The target, an ArsR family transcriptional regulator from Alphaproteobacteria: MKPTDLTELKTNANVMAARLKMMSHPERLLMLCRMDEGEVSVTELVALTGLSQSSVSQHLAMLREEGVVTIRGEAQTRYYSLKDNVVRQIIHALCDICENSCE

The starting antibody Fv: VH: QVQLQESGPGLVKPSETLSLTCTVSGGSINSGGHHWGWIRQPPGKGLEWIGSIIHSGYTRYNPSLKSRVTISVDTSKNQFSLKMNSMTAADTAVYYCARSRIPRVDDSGRLVGTYIDYWGQGTLVTVSS VL: QSALTQPPSVSGAPGQRVAISCTGSSANIDPRFGVHWYQQLPRTAPKLLIYGYNNRPSGVPDRFSGSQSGTSASLVITGLQPEDEADYFCQSTDFLFHRIVFGTGTKVTVL

Folding the sequences together gives this model.
């Protein structure tokens, strides 16, 4: 069924735009793609992205505040994983499209 | 220790669909952190990756085969499966199921891409009229 | 999808050193990921030999070693043994799509 009024449609658009904004940085997108496969440490994301630990931590804090990722502690290590199903589905769609169209 | 065992028919007629199942023991598909995949090897030839699936059902396929391949997982049976449509003589090969580790960092801090840590024994599939 | 290039065969006498090259492009070897190696003994399934740059799984002798520079990788076997006669395949992971790409394979013959 379609939305019952324009307020619901506008609210959905704002949620989607916020999700796309979280994905609009190359290194954040790379981190999200990795977290889709399973949980990951800050050290692993530093190696993957080539960013400093402080930059990776800032990106993760942004993603966590928006509810895109979740954190699990184990001893002195923190593991991040993808929480948001909308972002997960967008990542899969981007991979599928890029597989056929990215040059 | 993890073990993988392929099962399915060894003979397939041209144009028909190949259906193979891999049964996993000594470990759980549902635990995450791995890819569950299919590789084939024509007699006397090299290895070709067909595709893989993770526990959530998300799949990745070799682009050259994607149009006729479906990989699925049944976590309740601890199994994953391959279906390949429109088989031809060129598809005659030994088919392996495999477990792969997702990208990680090794003990020296270097990034390691996806690699296969366990292979099945392989099953020969012949496509013949 | 282009396979990684390996020499079709190499040979050596027992005790000698052999090296197997594995060459790709930036499209199929990402310098940030290691290249992996598999040994396939006659009529058997492949077996993980080296993962990443030079990590050996338990049970793999230290006479097997790997190295990588840019889009080229190498497997070195020192102290060649008769049981090393096998096919060897390199493998990379495609960037972004997490595809598995194998090399063309190298047959090692022990003379």
């Amino acid at each position: 069924m379609k939305p019952t009024d324009l307020t619901e449609l506008k609210t959905n658009a704002n949620v989607m735009a916020a999700r796309l904004k979280m994905m609009s940085h190359p290194e954040r997108l790379l981190m999200l793609c990795r977290m889709d496969e399973g949980e990951v440490s800050v050290t692993e994301l530093v190696a993957l992205t080539g960013l400093s630990q402080s930059s990776v931590s800032q990106h993760l804090a942004m993603l966590r505040e928006e509810g895109v990722v979740t954190i699990r502690g184990e001893a002195q290590t923190r593991y991040y994983s993808l929480k948001d199903n909308v972002v997960r589905q967008i990542i899969h769609a981007l991979c599928d499209i890029c597989e056929n169209s990215c040059e | 220790q993890v073990q993988l065992q392929e099962s399915g028919p060894g003979l397939v007629k041209p144009s028909e669909t190949l259906s193979l199942t891999c049964t996993v023991s000594g470990g759980s598909i549902n635990s995450g952190g791995h890819h569950w995949g299919w590789i084939r090897q024509p007699p006397g030839k090299g290895l070709e990756w067909i595709g893989s699936i993770i526990h959530s059902g998300y799949t990745r396929y070799n682009p050259s085969l994607k149009s006729r391949v479906t990989i699925s997982v049944d976590t309740s049976k601890n199994q994953f499966s391959l279906k390949m449509n429109s088989m031809t003589a060129a598809d005659t090969a030994v088919y392996y199921c495999a477990r792969s580790r997702i990208p990680r960092v090794d003990d020296s801090g270097r990034l390691v891409g996806t690699y296969i840590d366990y292979w099945g024994q392989g099953t020969l599939v012949t496509v013949s009229s | 999808q282009s396979a990684l290039t390996q020499p079709p065969s190499v040979s050596g006498a027992p005790g000698q050193r052999v090296a197997i090259s594995c060459t790709g492009s930036s499209a199929n070897i990402d310098p940030r990921f290691g290249v992996h190696w598999y040994q396939q003994l006659p009529r058997t399934a492949p077996k993980l030999l080296i993962y990443g740059y030079n990590n050996r799984p338990s049970g793999v002798p230290d006479r097997f070693s790997g190295s990588q520079s840019g889009t080229s990788a190498s497997l070195v076997i020192t102290g060649l043994q008769p049981e090393d006669e096998a096919d060897y395949f390199c493998q990379s992971t495609d960037f972004l799509f997490h595809r598995i790409v194998f090399g063309t394979g190298t047959k090692v013959t022990v003379l």

The heavy chain (HC) and light chain (LC) are each numbered sequentially, and residues without a chain label are the target's. The site was largely helical. HC CDR-H3 lay against R34, E37, E44 and L48, and CDR-H2 against H92. LC CDR-L3 reached E37, C98 and E99, and framework residue HC K66 formed a salt bridge with E99.

Every structure and effect on binding here came from computation, not experiment. Each step was compared with the reference, the best design up to that point.

## Step 1: HC H35->Y + HC I102->T

HC H35, in CDR-H1, grazed E37, while HC I102, in CDR-H3, packed against R34 and E37. Given these mutations, the antibody was predicted to bind worse. No reliable pose emerged, so the new contacts were unknown. A bulkier ring or a more polar packing residue may have fitted poorly.

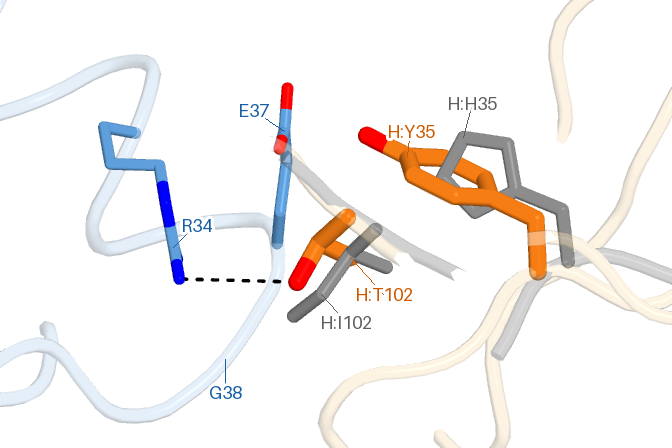
HC H35->Y + HC I102->T near R34, E37 and G38, with old side chains gray, new ones orange and target residues blue. These views use one predicted model apiece and draw its polar contacts as dashes; the text counts only contacts that most of the models share.

## Step 2: HC Y58->T + LC R99->Y

HC Y58, in CDR-H2, rested on H92, and LC R99, in CDR-L3, brushed E99. Predicted binding moved downward. The model could not place the variant with confidence, but threonine plausibly lacked the reach of the tyrosine ring.

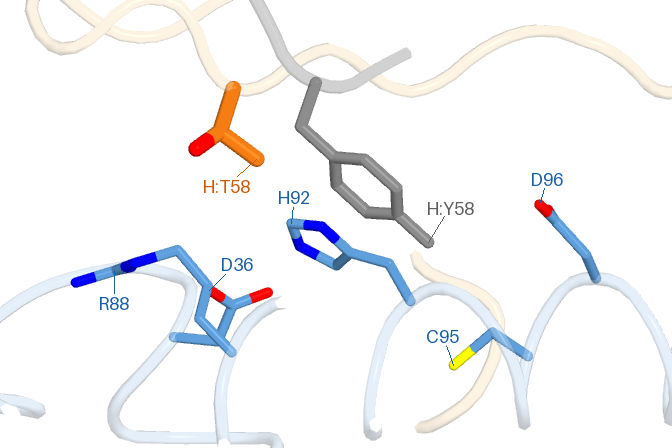
HC Y58->T with D36, R88, H92, C95 and D96.

## Step 3: HC P103->H + LC R99->L

HC P103, in CDR-H3, hydrogen-bonded to R34 through its backbone, and LC R99 lay at the edge of E99. The pair yielded a looser predicted binder. Its pose was uncertain, though losing a positive charge near E99 may have contributed.

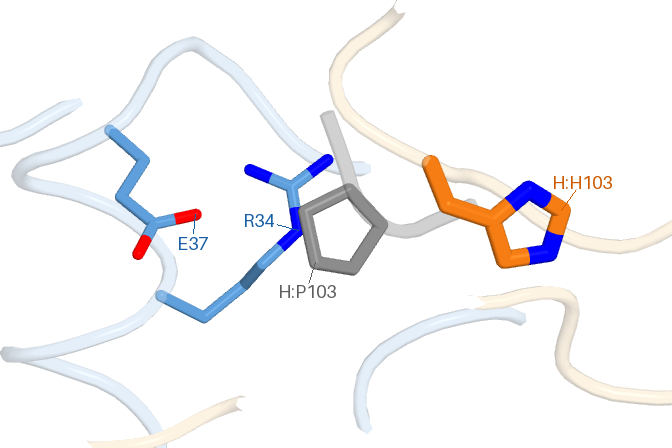
HC P103->H beside R34 and E37.

## Step 4: HC P103->D + LC R99->N

The same backbone bond to R34 and light touch on E99 were in play. The computed call was that binding went down. No dependable pose resulted. Aspartate might pair with R34, but it could also repel nearby E37.

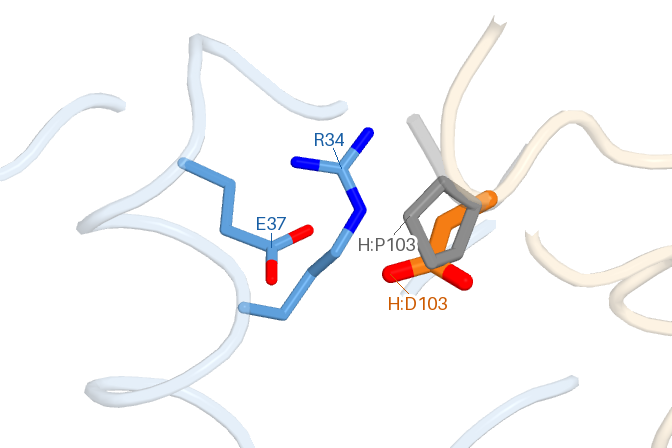
HC P103->D, laid onto the earlier design's pose, beside R34 and E37.

## Step 5: HC G109->P + LC F97->N

HC G109, in CDR-H3, skimmed A47, and LC F97, in CDR-L3, packed against C98 and E99. With these mutations, binding was expected to weaken. The placement was unresolved, leaving open whether a stiffer HC loop or a polar LC replacement was responsible.

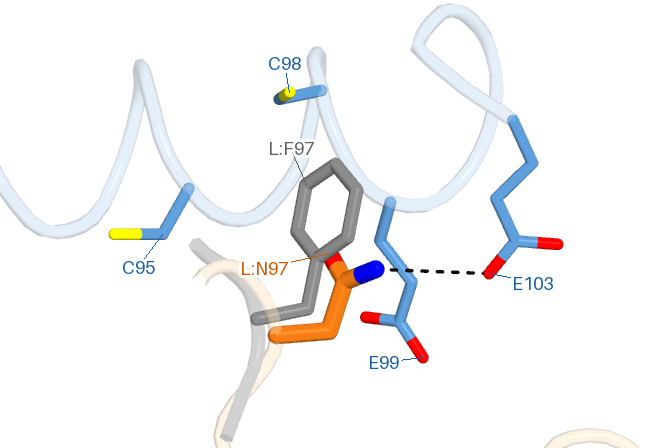
LC F97->N with C95, C98, E99 and E103.

## Step 6: HC R60->A + HC P103->Y

HC R60, in CDR-H2, had no stable partner, while HC P103 held its backbone bond to R34. The predicted direction was downward. No trustworthy pose was found, so contacts could not explain the loss.

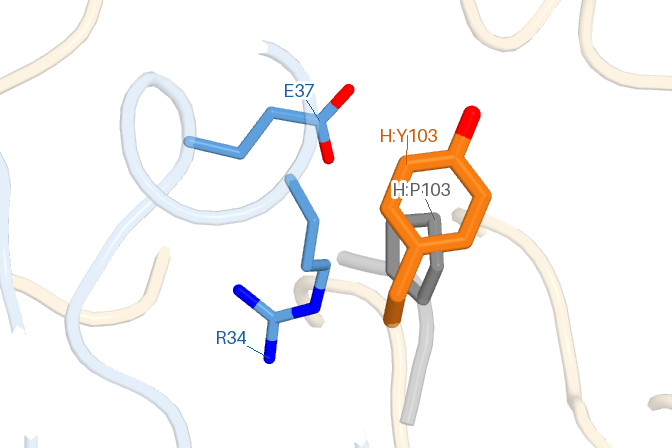
HC P103->Y beside R34 and E37.

## Step 7: HC I102->V + HC P103->G

These neighbors supplied packing on R34 and E37 and the backbone bond to R34. Changing both gave a weaker modelled binder, without a settled pose. Glycine may have made the loop too flexible.

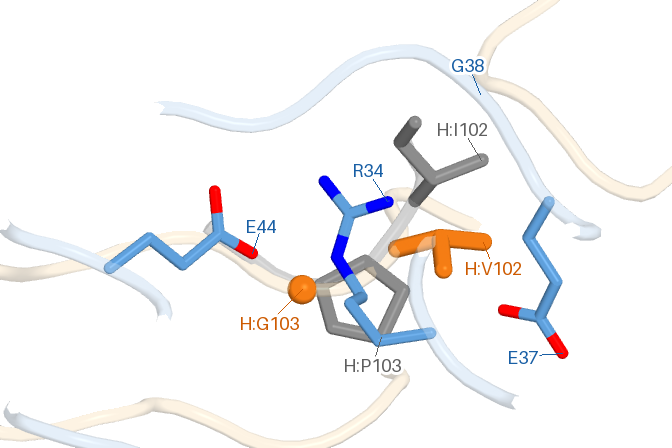
HC I102->V + HC P103->G with R34, E37, G38 and E44.

## Step 8: HC P103->R + LC H98->Y

HC P103 bonded to R34, while LC H98, in CDR-L3, packed on E37 and hydrogen-bonded to it. The prediction was that binding fell. The pose was again unreliable, though arginine beside R34 could have been repelled. The starting design remained the reference.

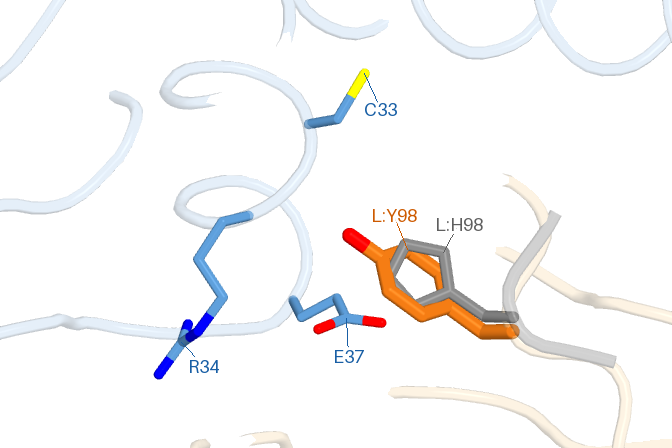
LC H98->Y with C33, R34 and E37.

## Step 9: HC I102->V + LC F97->P

HC I102 leaned on R34 and E37, and LC F97 on C98 and E99. Given this pair, the antibody was predicted to bind far better, and it became the reference.

HC V102 kept both contacts, while LC P97 only grazed E99. LC H98 let go of E37, but HC H35 gained a hydrogen bond to it, HC I54 packed on D36, and HC R60 packed on E99. The smaller side chains may have let the heavy chain settle closer. Valine had also appeared in step 7, so it did not guarantee a gain, and neither mutation was tested alone.

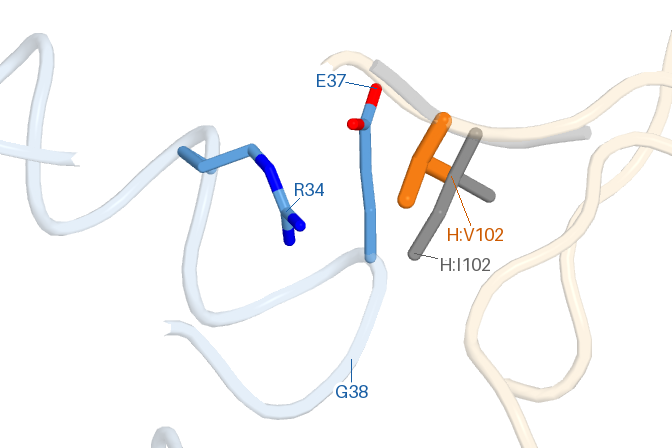
HC I102->V with R34, E37 and G38.

## Step 10: HC S56->N + LC D94->T

HC S56, in CDR-H2, made glancing contact with D36, R88 and H92. LC D94, in CDR-L3, sat near the like-charged E103. Predicted binding moved upward, and both mutations were carried forward.

HC N56 hydrogen-bonded to D36, while LC T94 had no lasting contact. The longer amide and the relief of repulsion may together have outweighed HC R60 losing its salt bridges to D96 and E99.

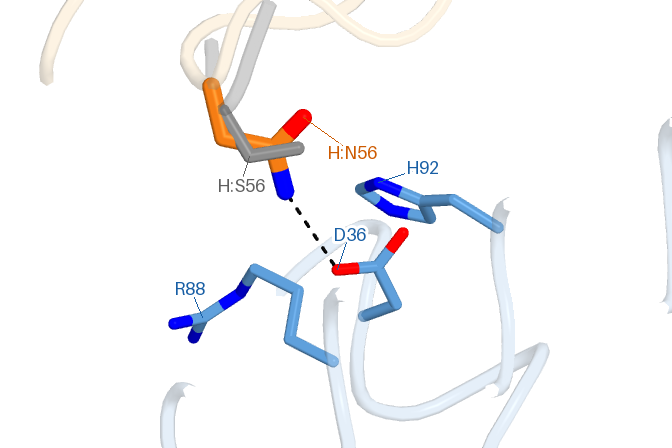
HC S56->N with D36, R88 and H92.

## Step 11: HC Y58->L + LC F95->N

HC Y58 now packed on H92, C95 and D96 and hydrogen-bonded to D96. LC F95, in CDR-L3, covered L30, C33, R34 and L48. These mutations yielded a far looser predicted binder, with no credible pose. Removing two well-packed rings probably stripped away much of the contact surface, and leucine had no hydroxyl for D96.

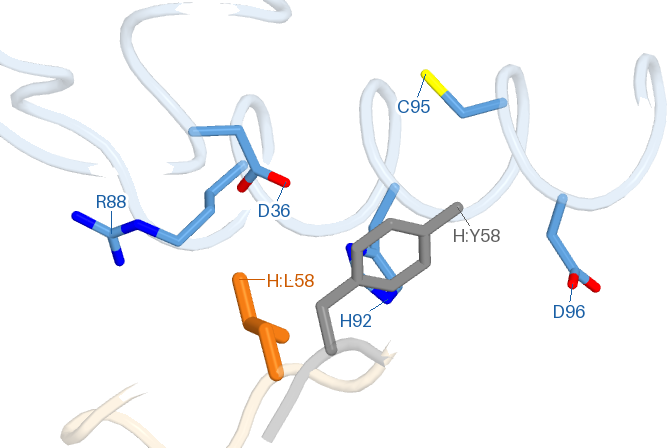
HC Y58->L with D36, R88, H92, C95 and D96.

## Step 12: HC Y61->R + LC F95->L

HC Y61, in CDR-H2, just reached E99, and LC F95 spanned L30, C33, R34 and L48. The computed call was that binding dropped sharply.

HC R61 still only brushed E99. LC L95 touched L30, E37 and L48 but missed C33 and R34. Although LC P97 gained packing on E99, HC G33 and HC H35 lost their hydrogen bonds to E37, and HC Y58 lost packing on D96. Leucine may have underfilled the patch and shifted the interface.

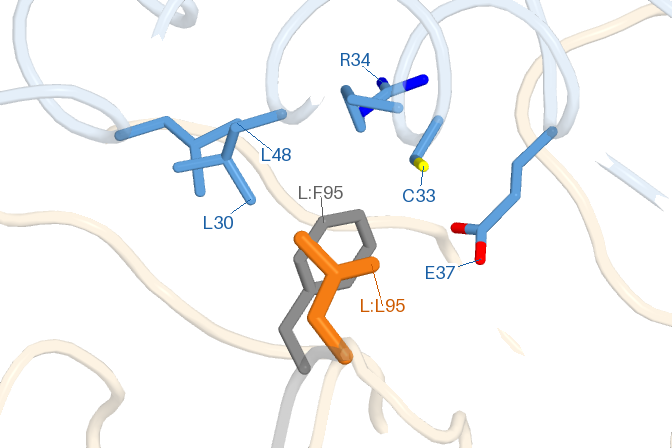
LC F95->L with L30, C33, R34, E37 and L48.

## Step 13: HC H34->Y + HC P103->E

HC H34, in CDR-H1, grazed E37, while HC P103 packed on R34 and bonded to it through the backbone. With these mutations, binding was expected to be far worse.

HC Y34 found no stable partner. HC E103 made a salt bridge with R34, but lost the backbone bond and sat near E37. HC Y58 and HC R60 gained contacts around D36, yet the hydrogen bonds from HC G33 and HC H35 to E37, and from HC N56 to D36, disappeared. Repulsion from E37 probably disturbed this network.

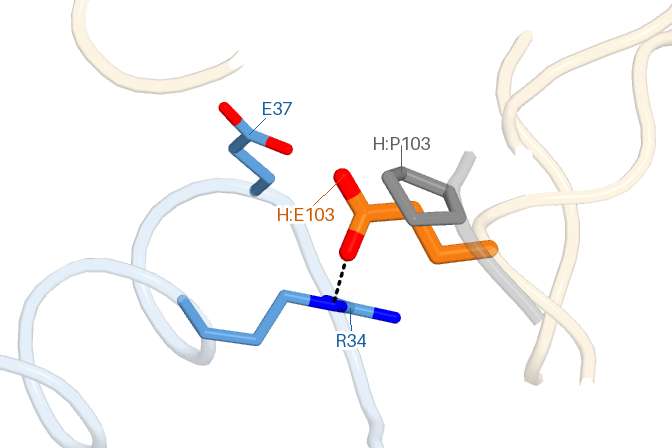
HC P103->E beside R34 and E37.

## Step 14: HC H34->Y + HC P103->I

The starting contacts were again HC H34 brushing E37 and HC P103 holding R34. The predicted direction was upward, and this design became the reference.

HC Y34 only skimmed E37, and HC I103 kept the backbone bond without packing on R34, so the contacts did not explain the gain. Since step 13 also carried HC Y34, the comparison favored isoleucine over glutamate, plausibly because it put no charge near E37.

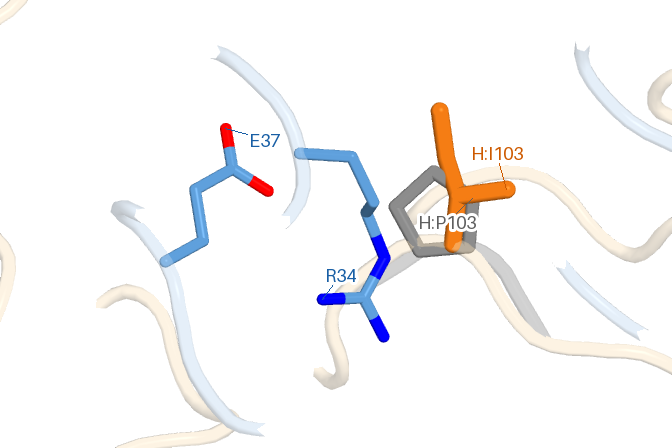
HC P103->I beside R34 and E37.

## Step 15: LC F95->W + LC H98->K

LC F95 packed on L30, C33 and R34, while LC H98 had no persistent contact. The pair gave a looser modelled binder and was not kept.

LC W95 held those contacts and added L48, and LC K98 formed a salt bridge with E37. These additions did not account for the loss. The larger ring may have strained the fit, or lysine may have crowded the heavy-chain partners of E37.

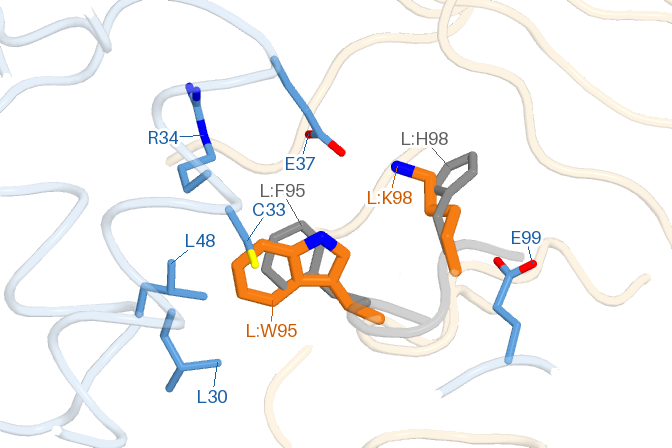
LC F95->W + LC H98->K with L30, C33, R34, E37, L48 and E99.

## Step 16: HC R104->E + LC F95->L

HC R104, in CDR-H3, formed a salt bridge with E44, and LC F95 lay on L30, C33 and R34. The prediction was that binding fell steeply.

HC E104 hardly reached E44, LC L95 packed only on L48, and HC Y58 lost packing on D96. Both the charge reversal and the missing ring probably hurt.

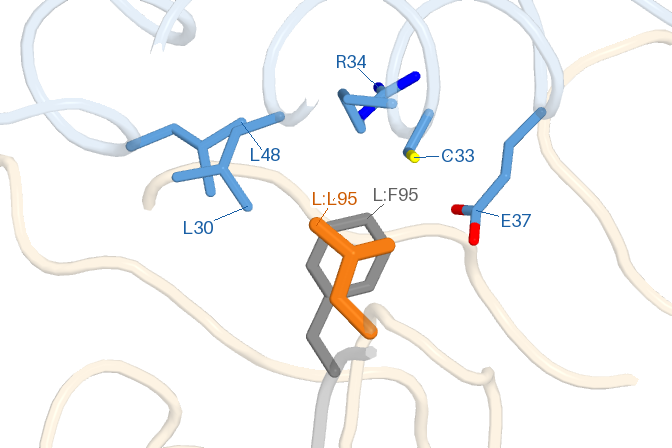
LC F95->L with L30, C33, R34, E37 and L48.

## What this target wants

The best design came from step 14 and carried HC H34->Y + HC S56->N + HC I102->V + HC P103->I + LC D94->T + LC F97->P. It had a confident modelled interface and was predicted to bind far better than the start.

Its sequence: VH: QVQLQESGPGLVKPSETLSLTCTVSGGSINSGGYHWGWIRQPPGKGLEWIGSIIHNGYTRYNPSLKSRVTISVDTSKNQFSLKMNSMTAADTAVYYCARSRVIRVDDSGRLVGTYIDYWGQGTLVTVSS VL: QSALTQPPSVSGAPGQRVAISCTGSSANIDPRFGVHWYQQLPRTAPKLLIYGYNNRPSGVPDRFSGSQSGTSASLVITGLQPEDEADYFCQSTTFLPHRIVFGTGTKVTVL

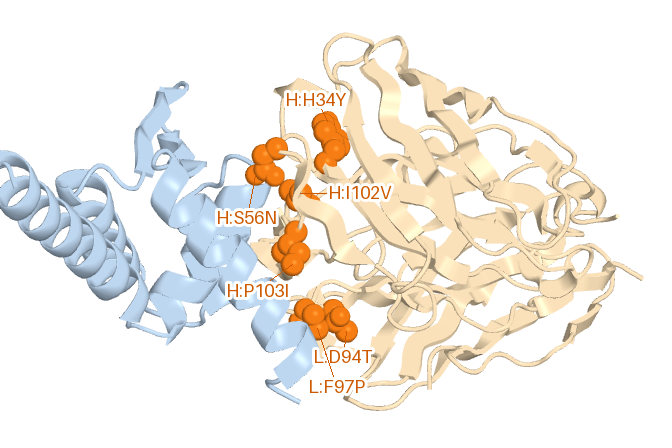
The whole final complex, with the target pale blue, the binder pale orange and side chains that differ from the start as orange spheres.

The predictions favored complementary partners for the target's acidic residues. E37 engaged the HC G33 backbone, HC H35 and HC R60, while D36 took a hydrogen bond from HC N56. Positive side chains at HC R104 and HC K66 met E44 and E99.

They also favored two aromatic anchors: HC Y58 on H92, C95 and D96, and LC F95 on L30, C33 and R34. Aliphatic HC V102 packed on R34 and E37, HC I103 bonded to R34 through its backbone, and HC L111 and LC F33 covered L48. Compact LC P97 sufficed at E99.

The predictions argued against replacing either anchor, or placing acids near E37, E44 or E103. A new salt bridge did not by itself signal better computed binding. Because mutations always came in pairs, most of these single-position preferences remained inferences.